User: The target is a type II toxin-antitoxin system HicB family antitoxin from Acidobacteriota.

Target sequence: MKNHVFNIVVEEDEHEDGRPAFRAYCPALESMGAATWGDTREEAIKHIGEVLHIIVDELSEEGKEIPPDALISSTRSSAVSVSV

Starting nanobody, numbered sequentially: QVQLVESGGGLVQPGGSLRLSCAASRSLDSSIQVGWYRQAPGKERESVASHGGGGNTDYADSVKGRFTISRDNAKNTVYLQMNSLKPEDTAVYYCTTIDFDRGTRSWGQGTQVTVSS

Backbone model:
Amino acid sequence: MKNHVFNIVVEEDEHEDGRPAFRAYCPALESMGAATWGDTREEAIKHIGEVLHIIVDELSEEGKEIPPDALISSTRSSAVSVSV
Amino acid sequence: QVQLVESGGGLVQPGGSLRLSCAASRSLDSSIQVGWYRQAPGKERESVASHGGGGNTDYADSVKGRFTISRDNAKNTVYLQMNSLKPEDTAVYYCTTIDFDRGTRSWGQGTQVTVSS
């Protein structure tokens, strides 16, 4: 099992009805669908972690590596750890 | 698992339009994020559009302004309206869901879209 630490961005957003929301995404993996939302910052962070876990599993099944520019050192803030 | 079945693909001339549909086997609610991906031969599968449970949408830069994702939860259906189609849009298009209550992803079988004169 190997842990990876991802660089993510969390930003304020709004739901379609105008209620506050948060968008979370991994810039290096946006083309693979690494972006999601939550009602709170904490929920958006939880959701992007789940999305990244799914993406990492899919890359592994395809025999592909995680793009190196999606990973950061453990000392950075705004990071999500994903175990495979 | 959620079963997803796409339809509406086909051959279209540049500048034309298509509407893709995706029927889901289970109710879509606010815990379900839906999306469309595409994969052209020899290329990586890429996200095209996503629609969150709260109604947020996100689009790849290459399709922004031309494609619109929507969903009708009462009909358990996801749509992709594709306008101003270009040869570069030629791909197999896949419907997908992420269920945040279960932490799972489902994929459809895909529908071919070919944009050619």

Model: All structures and binding outcomes here are model predictions, not measurements.

User: What does G52Y+G103N+R105G do to the nanobody?

Model: Both glycines make little contact, while R105 in CDR3 packs against target I54 and forms a salt bridge with target E58. The design is computed to be unfavorable. Y52 reaches target H15, W37 and H47, and N103 meets target E50, but losing the arginine's contacts may outweigh these gains.

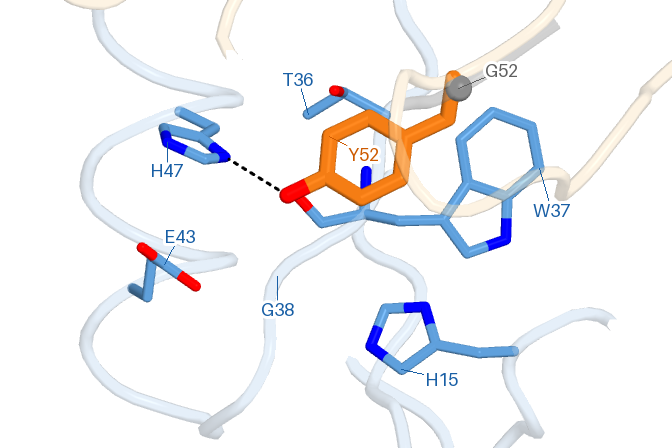
G52Y is shown near target H15, W37 and H47, with the old side chain gray, the new one orange and target residues blue. Only one of the repeated predictions is pictured each time, with dashes for its possible hydrogen bonds; some don't hold up in repeat predictions, and the text doesn't count them.

User: And G55N+N56G+R105Y?

Model: In CDR2, G55 grazes target E16, and N56 hydrogen-bonds to target E14 and H15 while resting on W37. R105 has its salt bridge. This combination is computed to be strongly unfavorable. No reliable binding pose emerges, though stripping anchors from two loops at once is a plausible cause.

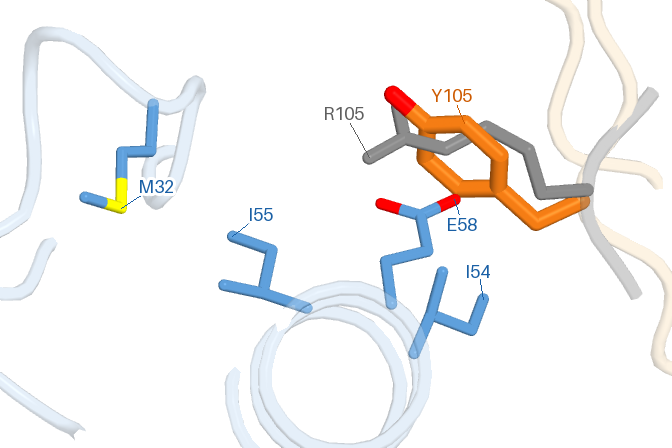
R105Y is overlaid on the earlier pose, near target I54 and E58.

User: What about N56L alone?

Model: It gives up the same two hydrogen bonds, yet the change is computed to be favorable. L56 packs against target D13, H15 and W37, suggesting that nonpolar bulk suits the two rings better than an amide does. This becomes the parent.

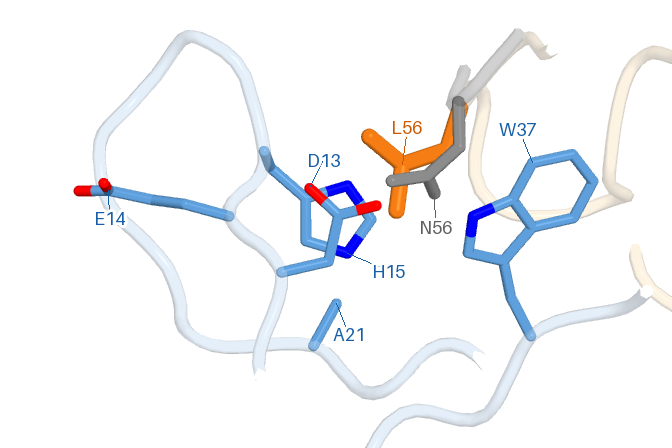
N56L is shown with target D13, H15 and W37.

User: How does S30R fare?

Model: S30 in CDR1 has no lasting contact with the target. The mutation is computed to be neutral, so the parent stays. R30 forms a salt bridge with target D39, perhaps repaying only the cost of immobilizing a flexible, hydrated side chain.

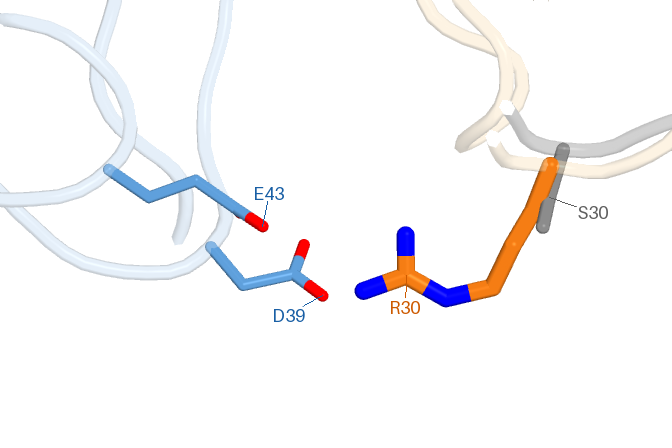
S30R is shown with target D39 and E43.

User: What happens with T57I+D58Y+F100S?

Model: T57 brushes target W37. D58 rests on that ring and pairs with target R23, close to the like-charged target E30. F100 in CDR3 covers target H47, E50 and V51. Together the mutations are computed to be very unfavorable. I57 adds little, Y58 packs on target E30 and W37 without the salt bridge, and S100 keeps only target H47. Lost helix coverage may contribute, but no mutation is isolated.

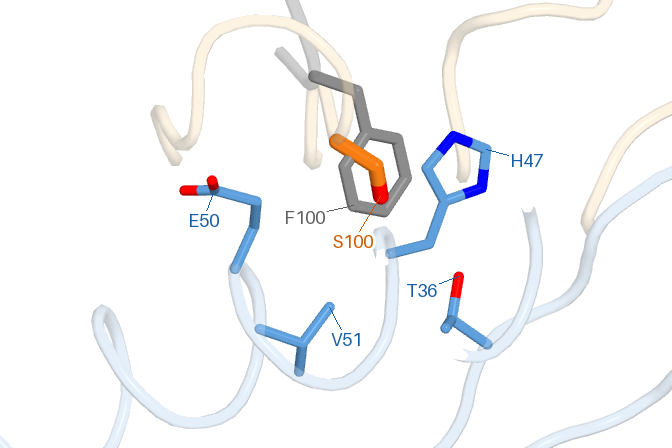
F100S is shown with target H47, E50 and V51.

User: And I98L?

Model: I98 in CDR3 packs against target V51. Swapping it for its isomer is computed to be unfavorable. L98 only skims target V51 and I54, so side-chain shape probably matters on this hydrophobic helix face.

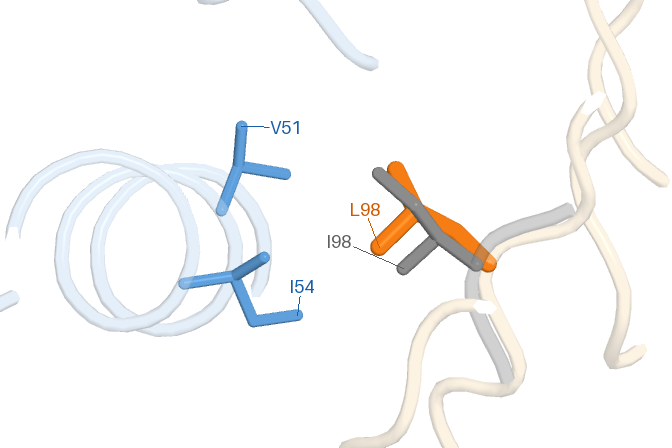
I98L is shown with target V51 and I54.

User: What does S50N+F100L do?

Model: S50 in CDR2 lies against target W37, and F100 spans target H47, E50 and V51. The pair is computed to be favorable and becomes the parent. N50 stays on target W37, while L100 retains only target H47. Elsewhere, the nanobody's G54 gains a backbone hydrogen bond with target E16, its L56 reaches target A21, and its D58 no longer crowds target E30. The nanobody may sit more comfortably, though the contacts do not show which mutation helps.

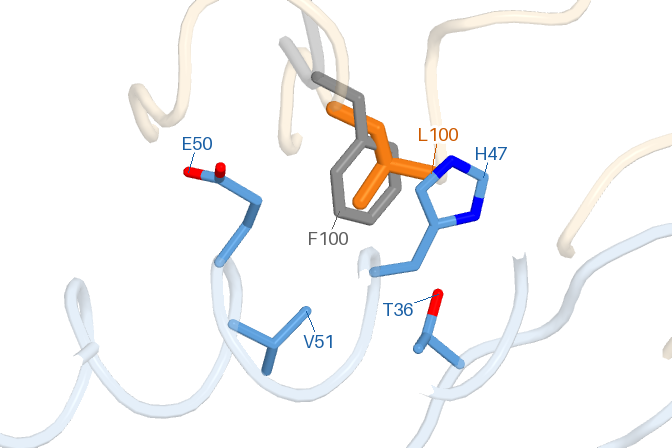
F100L is shown with target H47, E50 and V51.

User: How about S30R+N50F?

Model: S30 is still without a partner, and N50 touches target W37. This design is computed to be unfavorable. R30 pairs with target D39 and F50 packs on target G33 and W37, but the recently gained contacts with target E16 and A21 disappear. Since S30R was neutral earlier, the ring may fit poorly in these surroundings.

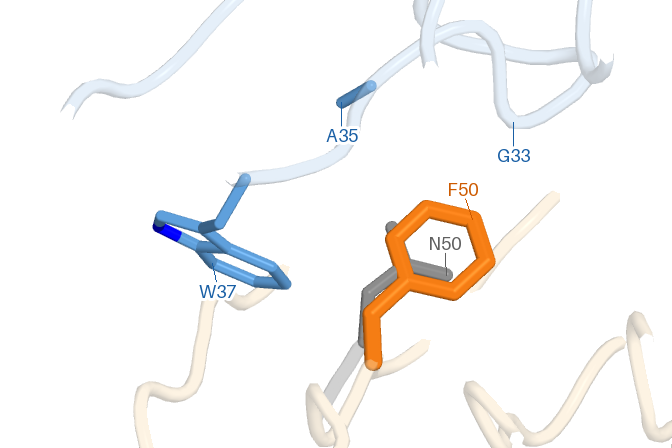
N50F is shown with target G33, A35 and W37.

User: And N50Y+L56G?

Model: N50 rests on target W37, and L56 packs against target D13, H15, A21 and W37. The result is computed to be strongly unfavorable. Y50 contacts target G33 and W37, G56 makes only glancing contact, and the nanobody's D58 again approaches target E30. Emptying the leucine's site probably costs a lot, and the tyrosine may add to it.

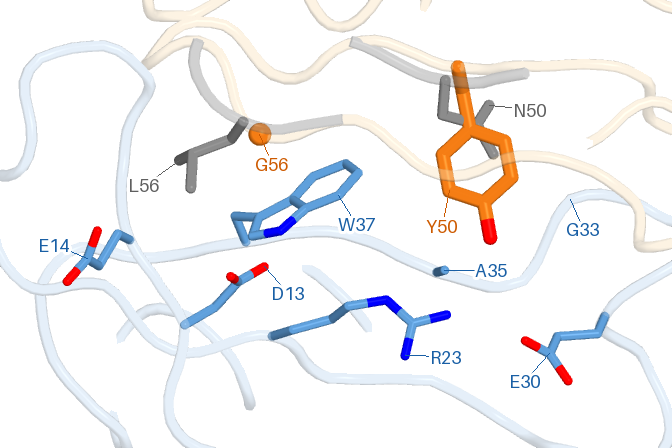
L56G and N50Y are shown with target D13, G33 and W37.

User: What about G54S+T57V+R105S?

Model: G54 shares a backbone hydrogen bond with target E16, T57 brushes target W37, and R105 holds target I54 and E58. These mutations are computed to be unfavorable. The S54 backbone bonds to target H15 instead, and V57 contributes little. S105 hydrogen-bonds to target E58 but supplies neither charge nor packing. Framework contacts with target M32 and K64 also go, so the damage may be spread out.

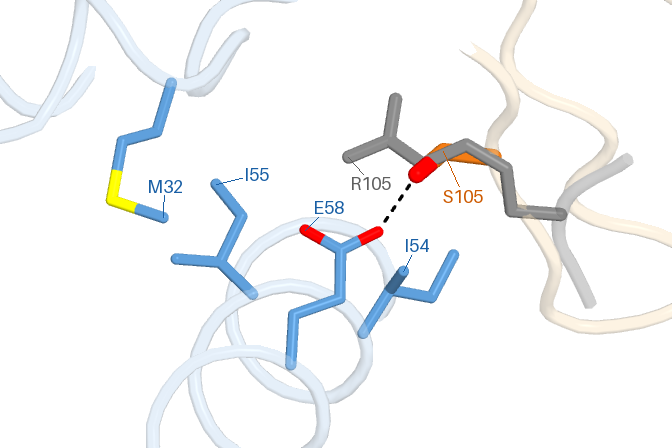
R105S is shown with target I54 and E58.

User: How does G52S+L100G do?

Model: G52 grazes target W37, and L100 packs on target H47. The pair is computed to be markedly unfavorable. S52 now rests on target W37, but G100 leaves target H47, and the nanobody's I98 loses a contact with target I54. As with F100S, the helix may be left poorly covered, though S52 could share the blame.

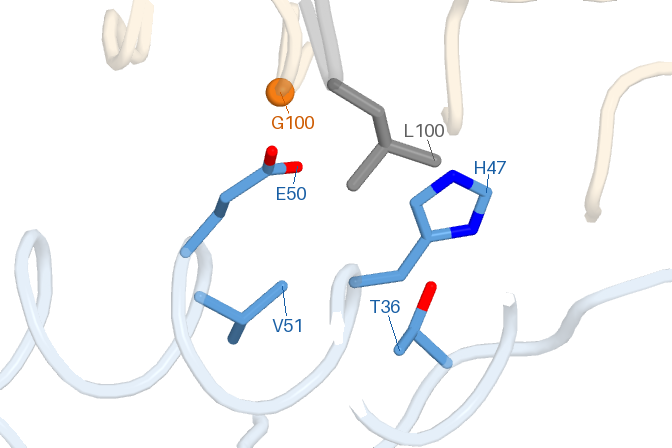
L100G is shown with target H47, E50 and V51.

User: And G54Y+L56F+T57P?

Model: The parent has G54 bonded to the target E16 backbone, L56 packed between target D13, H15, A21 and W37, and T57 hardly engaged. This CDR2 is computed to be unfavorable. Y54 spreads over target H15 and W37 through D39, but F56 trades the leucine's site for target E16, and P57 has no stable partner. Two rings and a proline may distort the loop.

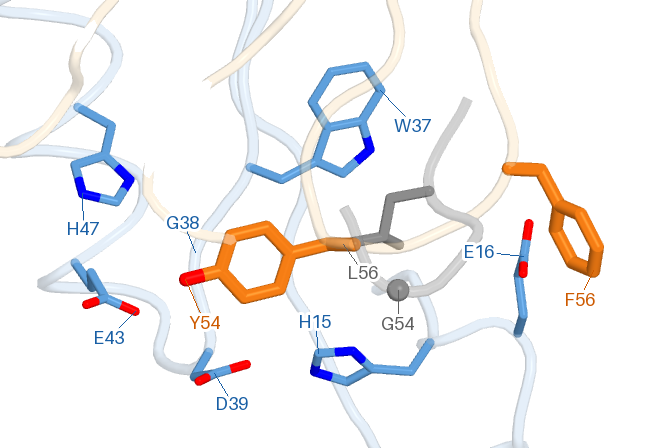
L56F and G54Y are shown with target H15, E16 and W37.

User: What does S30R+N50F+D58G give?

Model: S30 is free, N50 touches target W37, and D58 packs on target R23 and W37, forming a salt bridge with the arginine. The design is computed to be favorable and becomes the parent. R30 pairs with target D39 and E43 and lies on W37, F50 packs on target A35 and T36, and the nanobody's H51 hydrogen-bonds to target E16. G58 scarcely contacts target R23. Because S30R+N50F was unfavorable on the same parent, D58G makes the difference in this background, perhaps by letting the ring and CDR2 resettle.

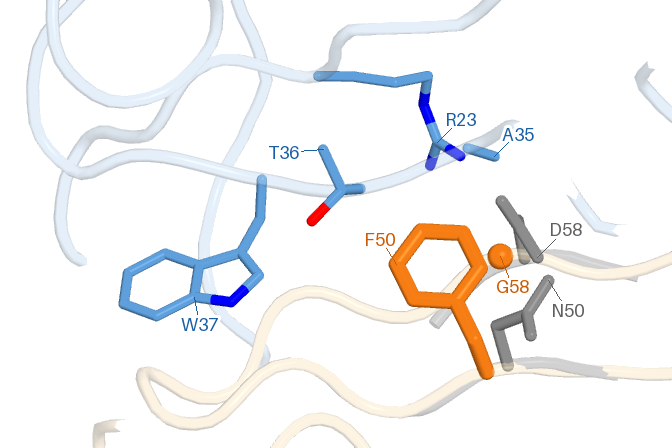
N50F and D58G are shown with target R23, A35, T36 and W37.

User: And I98V?

Model: I98 packs against target V51 and I54. Shortening it is computed to make little difference, and the parent stays. V98 only brushes target I54, so contacts do not explain why it is tolerated when leucine was not. The beta-branching it shares with isoleucine may help hold the local backbone.

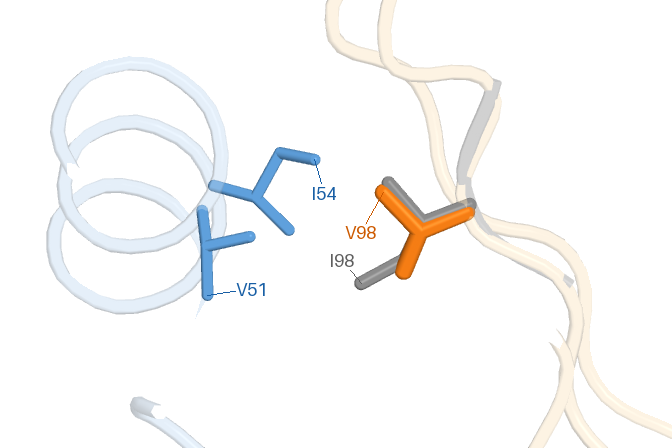
I98V is shown with target V51 and I54.

User: What about G52S+G53A+G54I?

Model: G52 and G53 skim target W37, and the G54 backbone hydrogen-bonds to target H15 and R19. Replacing all three is computed to be highly unfavorable. S52 and I54 of the nanobody pack on target W37, the latter also contacting target H15 and E16, while A53 adds little. However, the nanobody's H51 loses target E16 and its F50 loses target T36. The loop may need backbone angles that glycine adopts most easily.

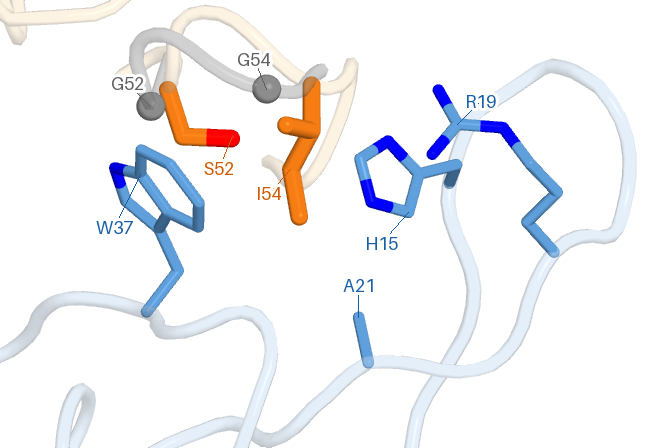
G54I and G52S are shown with target H15, R19 and W37.

User: And T57S?

Model: T57 hydrogen-bonds to target R23 through its backbone. The mutation is computed to be neutral and is not kept. S57 preserves that bond, so the methyl group seems dispensable, despite minor contact losses at target H15 and E16.

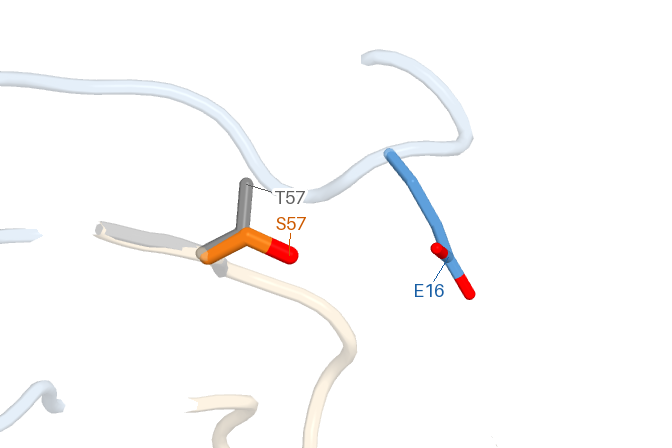
T57S is shown with target E16.

User: Which design is best overall?

Model: The one carrying S30R+S50F+N56L+D58G+F100L, which is computed to be far more favorable than the start and has a confidently modelled interface.

Its sequence: QVQLVESGGGLVQPGGSLRLSCAASRSLDRSIQVGWYRQAPGKERESVAFHGGGGLTGYADSVKGRFTISRDNAKNTVYLQMNSLKPEDTAVYYCTTIDLDRGTRSWGQGTQVTVSS

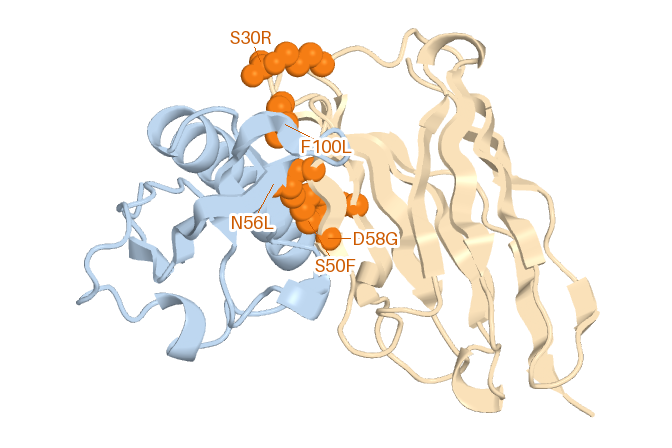
The final complex shows the target in pale blue and the nanobody in pale orange, with side chains changed from the start as orange spheres.

User: What does this target want from a binder?

Model: The predictions favor nonpolar packing around target W37, with backbone hydrogen bonds to target H15, E16, R19 and R23. On the nanobody, that means leucine at 56 and a glycine-rich CDR2. Arginine at 30, facing target D39 and E43, and phenylalanine at 50 are favored as a set with glycine at 58.

Against the target helix bearing H47, V51, I54 and E58, the predictions favor a beta-branched hydrophobic residue at nanobody position 98, leucine at 100 and arginine at 105. The nanobody's Q33, Y37, E44 and S47 complete the interface through target A35 and T36, M32, K64 and S31, respectively, though none is varied here.

Avoid leucine at 98. Also be wary of tiny residues at 56 or 100, replacing R105, and adding side chains at 52 to 55, although these are only tested in combinations. Extra contacts alone do not ensure better predicted binding, especially when they displace existing ones.